Interviewer: The target is a bacterial DUF1801 domain-containing protein: MAYEQKTKVEELGVREYILGLEPERRRDDALKILEIYEQECPWPAKLWSGGMIGFGEYHYTYKTGHSGNAMRVGFAPRKPKFSIYTWLEEDERADLLARFGKHSTGVGCIYINKLADIDQEVLREMIRAAIRGMEKHYPEEK

The starting design is a 70-residue minibinder: MEKLKKLLLKVFKKLLKEYGITEEEAKEIIDWRYEDYTIAMPLSEEEAIEEVKKNKKKIRKEYKEYLEDR

Structure prediction before any mutation:
Amino acid sequence: MAYEQKTKVEELGVREYILGLEPERRRDDALKILEIYEQECPWPAKLWSGGMIGFGEYHYTYKTGHSGNAMRVGFAPRKPKFSIYTWLEEDERADLLARFGKHSTGVGCIYINKLADIDQEVLREMIRAAIRGMEKHYPEEK
Amino acid sequence: MEKLKKLLLKVFKKLLKEYGITEEEAKEIIDWRYEDYTIAMPLSEEEAIEEVKKNKKKIRKEYKEYLEDR
């Protein structure tokens, strides 16, 4: 039987969520990262379940009939790192990450310790590239 | 407990102990990895389980780097 995964999403409270982060450096970095995403994204920030801050939305359907909605790009102020959710096409990923600065990688994400460790212009490039890649694979409807 | 979270805990168990991660911290770490698979990628729980089984060594290596860079 088909199963639709429901992921909680709220438009309100993104800035309030970030303002509650500790310590001050993590909160300040989160606010700057939020600003960067807001400037590059044509969608407002929304708070997804698990403390993820996502931009845009697309609908997916798996071969098993499992479906749901997901963010197109985003980040999460984890502890002690930030998770960066920018899905990058294979032909762009290596170059962007080579210029990004200090980071590590995980499943579907990139980890950074603090904003000072990375090149913010490269982060903007990564967000734009991820938006293009997502639009190619999941064009916006209407 | 969800099958995916049990699998993730099994995959990371020795690494979490090696780095002195408390049980409370481990729960958060497992929850965040679960969310990466199910919300961010996203995958169904069944698809995520297969992905984790297929890539155990890669996943451990990536998370070791994450922990060492704390």

Where do they meet?

Designer: On a set of target strands and their neighbouring loops. The binder's second helix lies against target M52, R78, Y85, V107 and Y111, and the following loop reaches target Y60 and Y62. Its third helix and tail meet target K81, T105 and N113. All structures and binding changes here are computed predictions, not measurements.

Interviewer: The starting design is our template until something beats it. Binder Y37, in the second helix, rests against target V107. Should Y37→N be avoided?

Designer: Yes, predicted binding drops sharply, and no reliable bound arrangement emerges. Asparagine may be a poor partner for that valine, though the cause is uncertain.

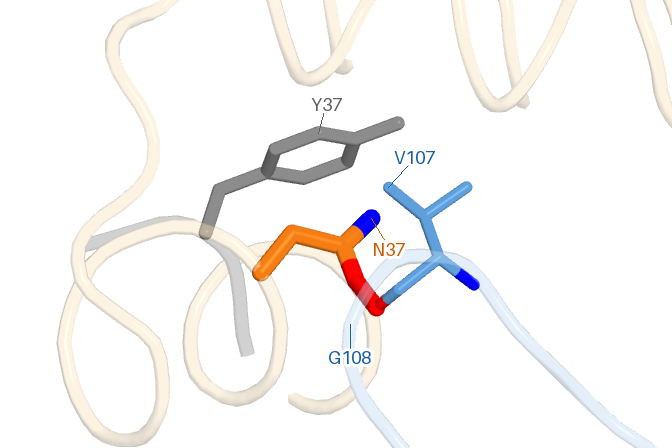
Binder Y37→N beside target V107 and G108, with the old side chain gray, the new one orange and target residues blue. The close-ups each come from a single predicted structure, whose polar contacts are dashed; a bond that most other predictions lack is treated as absent in the text.

Interviewer: Besides Y37, take binder P42, a loop residue that touches target Y60 and A70 and makes a backbone hydrogen bond to target Y62. Binder Y63 has no steady contact. Rate Y37→S, P42→G and Y63→F together for affinity.

Designer: Positive, the prediction says, so this becomes the template. The binder shifts, with S37 touching target V107 and hydrogen-bonding to its backbone, while G42 keeps the bond to target Y62. Binder D36 gains a bond to target S83, though binder R33 loses one to target Y111. The new bonds may help, but no single change can take the credit.

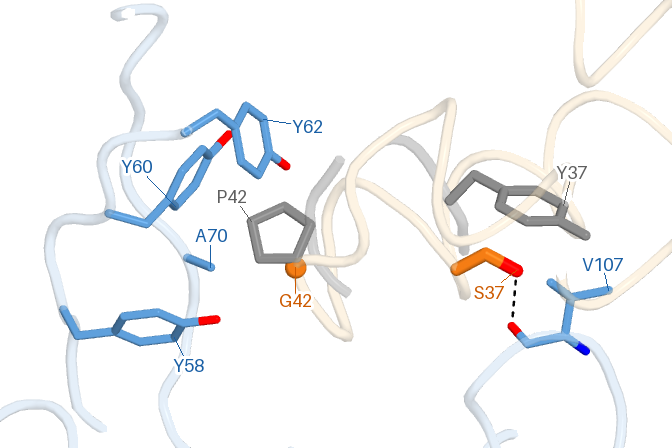
Binder P42→G and Y37→S with target Y58, Y60, Y62, A70 and V107.

Interviewer: Binder L43 and E51 now contact target V107, and the tail's R70 grazes target P80. Do L43→E, E51→K and R70→N make the binder stick better?

Designer: No, modelled binding is much worse, without a dependable pose. Replacing the loop leucine with a charge beside a valine could be costly, although the other changes may contribute.

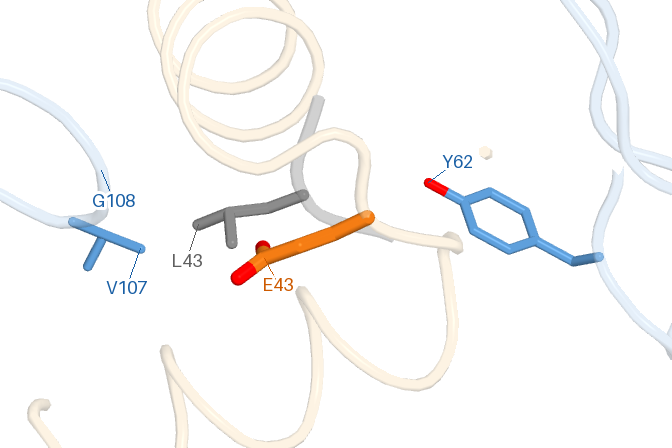
Binder L43→E near target Y62, V107 and G108.

Interviewer: Binder A40, in the second helix, sits against target M71 and Y85. With A40→M, would binding get stronger?

Designer: No, it is expected to weaken greatly, and the binder's placement becomes uncertain. Alanine probably fills a space too tight for methionine.

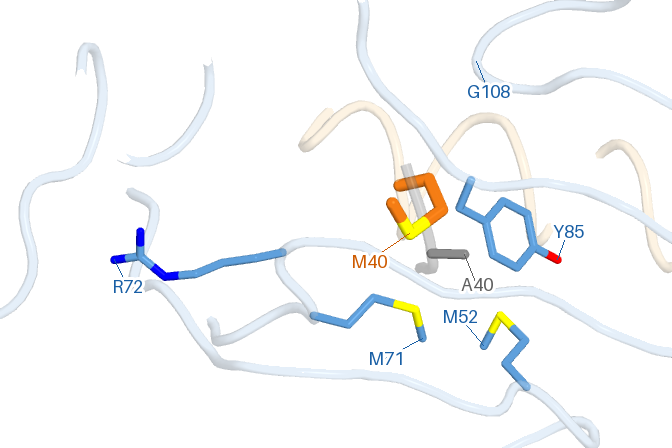
Binder A40→M among target M52, M71 and Y85.

Interviewer: Binder D36 forms a salt bridge with target R78 and hydrogen bonds with target S83 and Y85. Binder S44 bonds to target Y62, and binder K58 to target T105. Characterise the effect of D36→E, S44→M and K58→N.

Designer: Very unfavourable in the prediction, with no convincing complex. Glutamate's extra carbon might misalign the aspartate's polar network, but three bonding residues change at once.

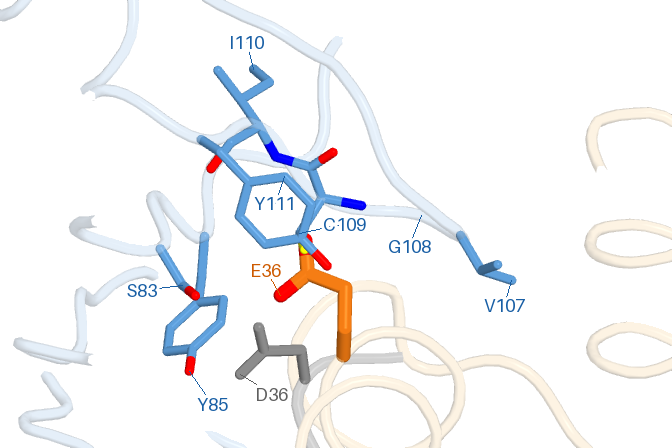
Binder D36→E, laid onto the earlier design's pose, near target S83, Y85, C109 and Y111.

Interviewer: In the binder's third helix, A48 brushes target V107, V52 leans on it, and E62 meets target Y111. Is it true that A48→L, V52→M and E62→Q would impair recognition?

Designer: True, computed recognition is badly impaired, and no trustworthy pose remains. Larger side chains may crowd the valine, or the lost charge may matter.

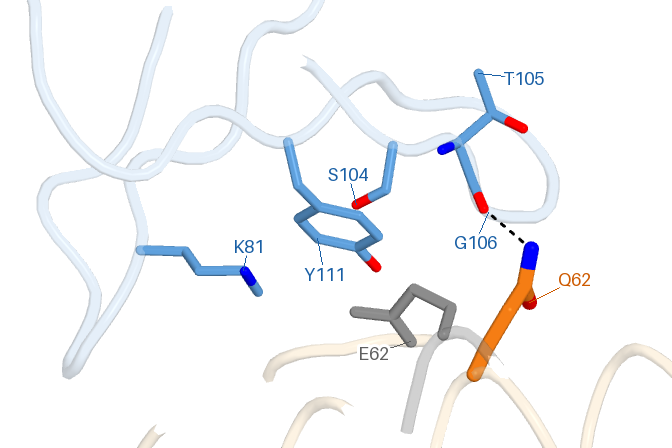
Binder E62→Q with target K81, T105 and Y111.

Interviewer: Binder R33 only skims target Y111. Should R33→K be avoided when joined by A48→S, near target V107, and K58→M, at the bond to target T105?

Designer: Yes, predicted binding falls steeply, leaving no clear docking position. Methionine cannot supply lysine's side-chain hydrogen bond, but this variant doesn't separate the causes.

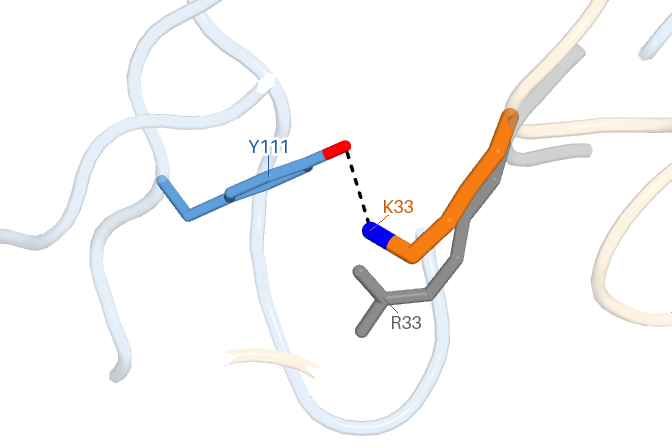
Binder R33→K beside target Y111.

Interviewer: In the binder's tail, D69 hydrogen-bonds to target N113. Is D69→P positive, negative or null for affinity?

Designer: Strongly negative, as modelled, and the complex is poorly defined. Proline removes the carboxylate and restricts the backbone, either of which could unseat the tail.

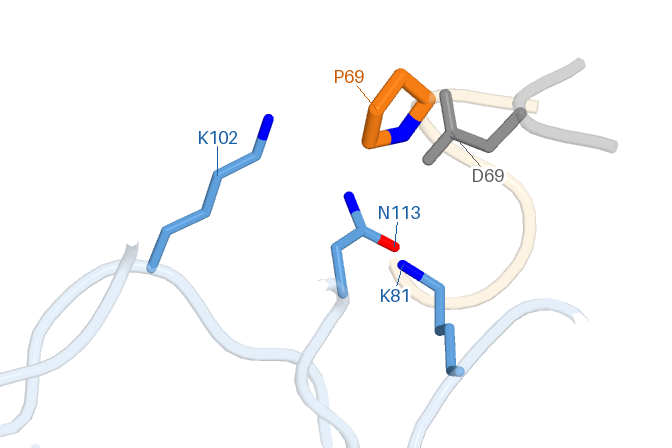
Binder D69→P near target K81, K102 and N113.

Interviewer: Binder W32 lies against target R78 and Y111, while binder G42 and D69 bond to target Y62 and N113 respectively. Do W32→F, G42→I and D69→Q improve the grip?

Designer: No, computed binding is far poorer, with no credible placement. A smaller ring, a branched residue in the loop and an uncharged side chain at 69 are all plausible causes.

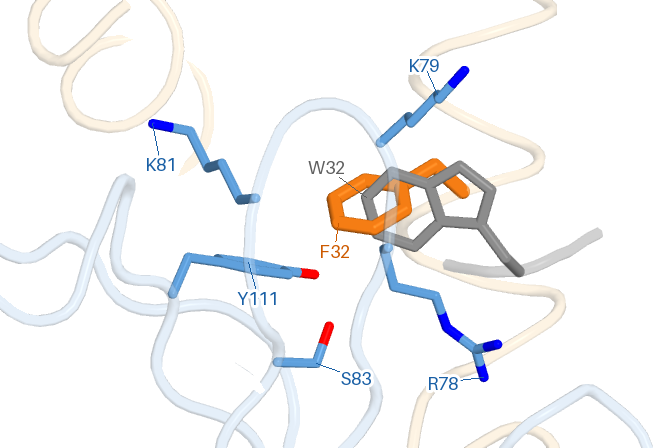
Binder W32→F with target R78, K79 and Y111.

Interviewer: Binder S44 touches target Y62 and shares a backbone bond with it. Binder I59 and R70 just reach target V107 and P80 respectively. Would S44→G, I59→M and R70→E strengthen binding?

Designer: No, it is predicted to weaken a great deal, and the binder finds no definite seat. A second glycine might make the loop too flexible, though that change isn't isolated.

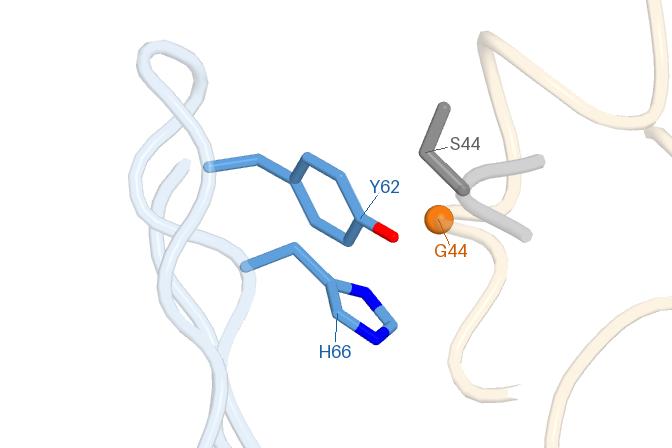
Binder S44→G beside target Y62 and H66.

Interviewer: Binder A48 has only glancing contact with target V107. How would you characterise A48→K?

Designer: Unfavourable: modelled binding suffers heavily, with no reliable pose. So slight a contact doesn't explain it. Perhaps a long, charged side chain disturbs the binder's own packing.

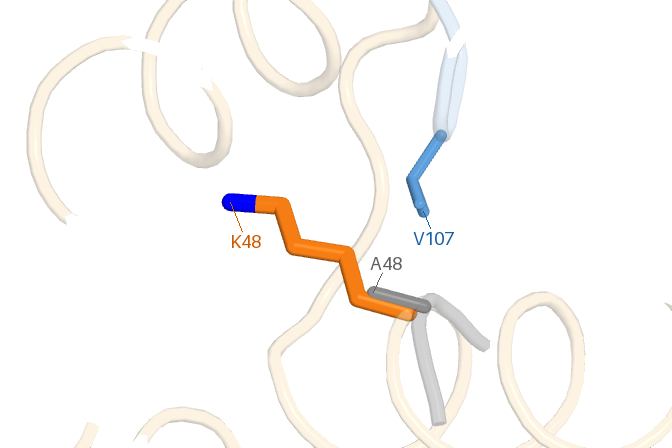
Binder A48→K, laid onto the earlier design's pose, near target V107.

Interviewer: Return to binder R33, at the edge of target Y111. R33→K alone would impair recognition. True?

Designer: True, and severely: the prediction settles on no complex. This change could therefore account for the earlier loss alongside A48→S and K58→M. The charge is retained, so arginine's reach or flat guanidinium group probably matters.

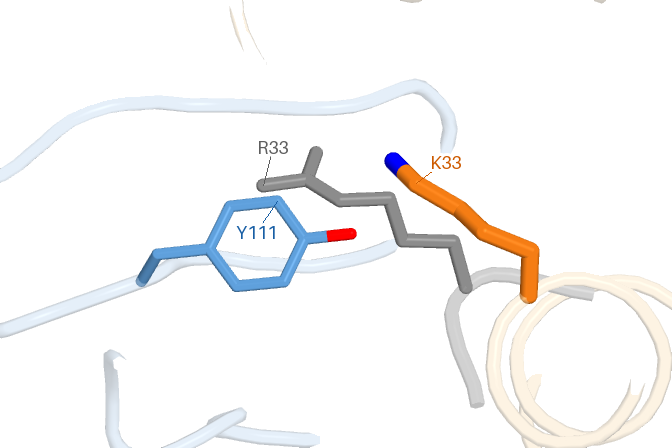
Binder R33→K with target Y111.

Interviewer: Binder E62 rests on target Y111 from the third helix. Should E62→Y be avoided?

Designer: Yes, expected binding drops a long way. The new tyrosine lies against target S104 and T105 instead, and binder K58 loses its bond to that threonine. Contacts gained elsewhere, including a salt bridge from binder D69 to target K81, apparently don't compensate.

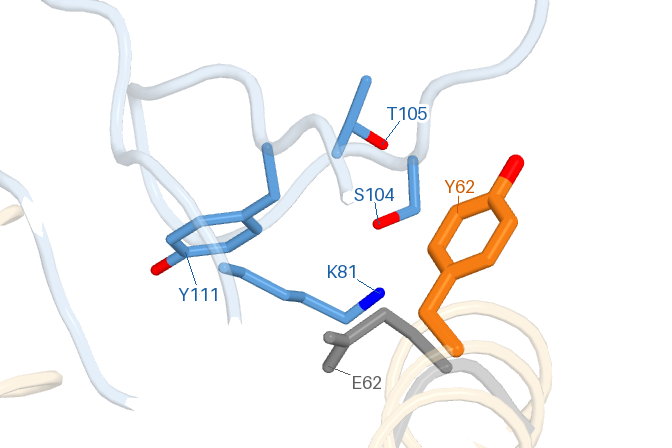
Binder E62→Y among target K81, S104, T105 and Y111.

Interviewer: At that same contact with target Y111, how do you rate E62→L?

Designer: Strongly negative for predicted affinity, this time without a dependable pose. Taken with tyrosine, it suggests that bulk cannot substitute for glutamate's charge and hydrogen bonding on this polar patch.

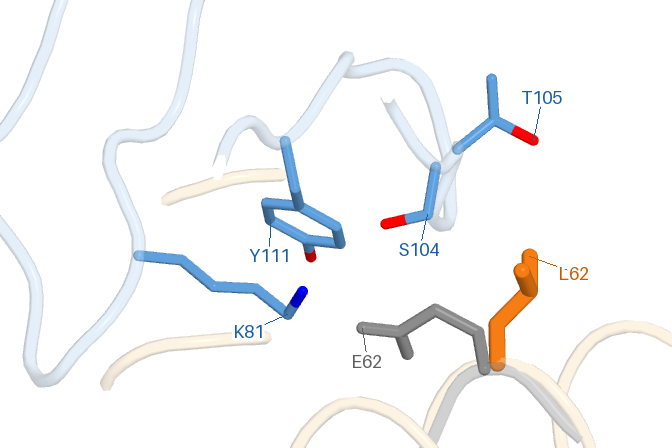
Binder E62→L, laid onto the earlier design's pose, near target K81, S104, T105 and Y111.

Interviewer: Binder E35, in the second helix, touches target M52 and forms a salt bridge with target R78. Does E35→D make it stick better?

Designer: No, modelled binding is much worse. Aspartate only grazes target G50 and R78, and the salt bridge disappears. It has the same charge but is probably too short.

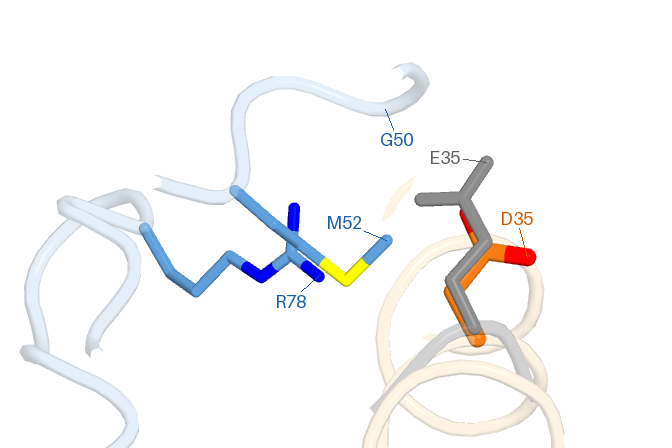
Binder E35→D with target G50, M52 and R78.

Interviewer: If the binder carried D69→Y, where it bonds to target N113, would binding get stronger?

Designer: No, it weakens markedly in the prediction. Tyrosine settles against target K102 and N113 without the hydrogen bond, and binder K58 loses its bond to target T105. A carboxylate likely suits this lysine-flanked corner better.

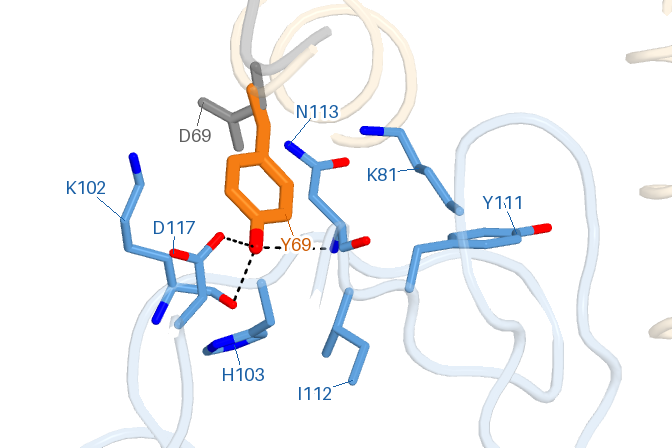
Binder D69→Y, with the old binder laid onto the new pose, near target K81, K102 and N113.

Interviewer: Binder E35 pairs with target R78, binder L43 touches target V107, and binder D69 bonds to target N113. Characterise E35→Q, L43→Y and D69→S together.

Designer: Highly unfavourable for computed binding. Binder Q35 still touches target M52 but has no salt bridge, Y43 stays on target V107, and S69 scarcely reaches target K81 and N113. Losing both acids is a plausible cause, though the tyrosine may share the blame.

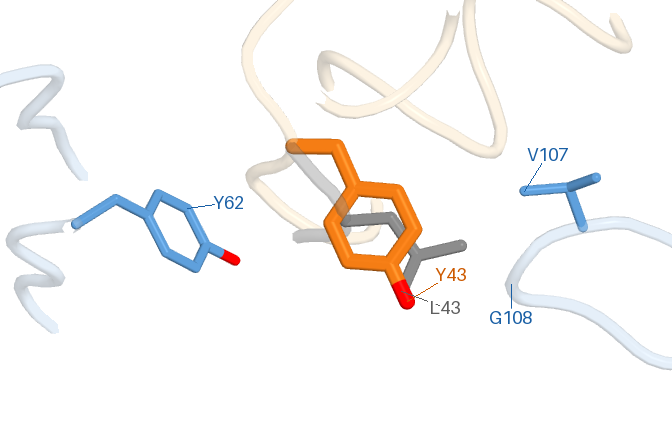
Binder L43→Y beside target Y62, V107 and G108.

Interviewer: Binder S37 touches target V107 and bonds to its backbone. S37→M would impair recognition. True?

Designer: Not true; predicted recognition improves, and this becomes the template. Methionine gives up the hydrogen bond but stays against the valine. The binder shifts, restoring W32's contact with target K79 and R33's bond to target Y111, while D36 loses its bond to target S83. A flexible, helix-friendly hydrophobic side chain may seat the whole helix better.

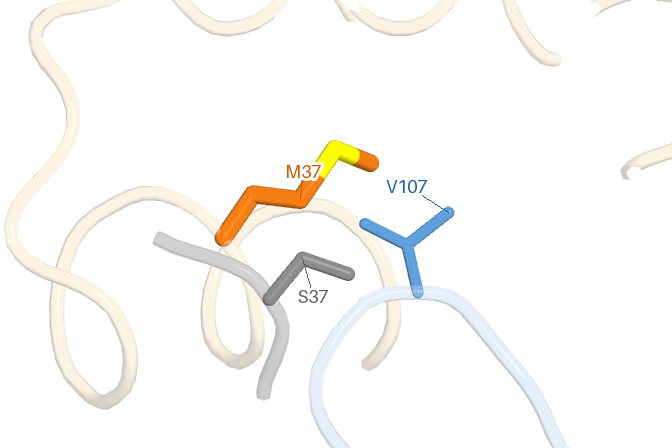
Binder S37→M beside target V107.

Interviewer: Binder W32 now lies along target R78 and K79. Should W32→F be avoided?

Designer: Yes, modelled binding drops substantially. Phenylalanine keeps target R78 but touches target Y111 instead of K79. Tryptophan's broader ring probably covers those long basic side chains better.

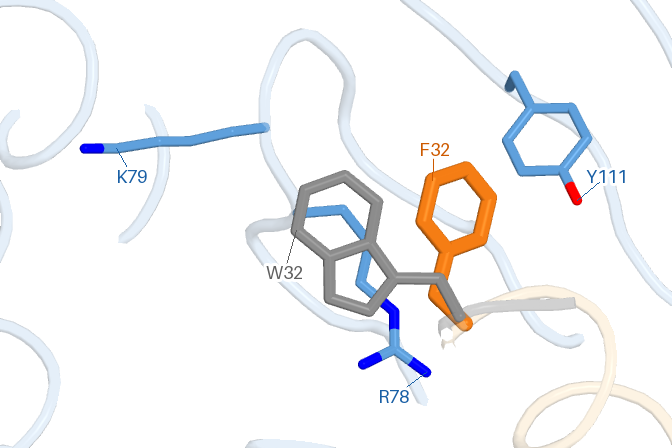
Binder W32→F among target R78, K79 and Y111.

Interviewer: Which design comes out best overall?

Designer: The one carrying Y37→M, P42→G and Y63→F relative to the start: MEKLKKLLLKVFKKLLKEYGITEEEAKEIIDWRYEDMTIAMGLSEEEAIEEVKKNKKKIRKEFKEYLEDR

It is predicted to bind far better than the starting design, with a confidently modelled interface.

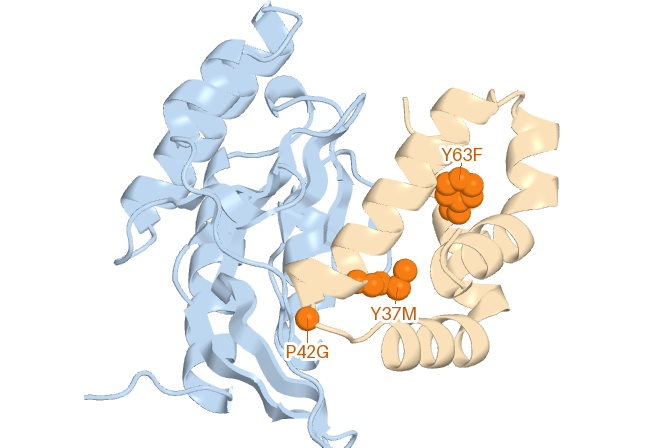
The whole final complex, with the target pale blue, the binder pale orange and side chains that differ from the start as orange spheres.

Interviewer: So what does this target want from a binder?

Designer: The predictions favour a closely fitted second helix. It presents tryptophan at 32 to target R78 and K79, arginine at 33 to target Y111, and glutamate at 35 to target R78. It also places methionine at 37 on target V107 and a small alanine at 40 against target Y85.

Binder D36 bonds to target Y85 and Y111, and binder G42 makes backbone bonds with target Y60 and H66, although neither position is varied alone. Further along, the predictions favour acids: glutamate at 62 by target T105, and aspartate at 69 by target K81 and K102.

They disfavour asparagine at binder position 37, methionine at 40, lysine at 48, and hydrophobic replacements for those acids. Even conservative swaps deserve caution, since W32→F, R33→K and E35→D each carry a large predicted cost. Here, reach and shape appear to matter as much as charge.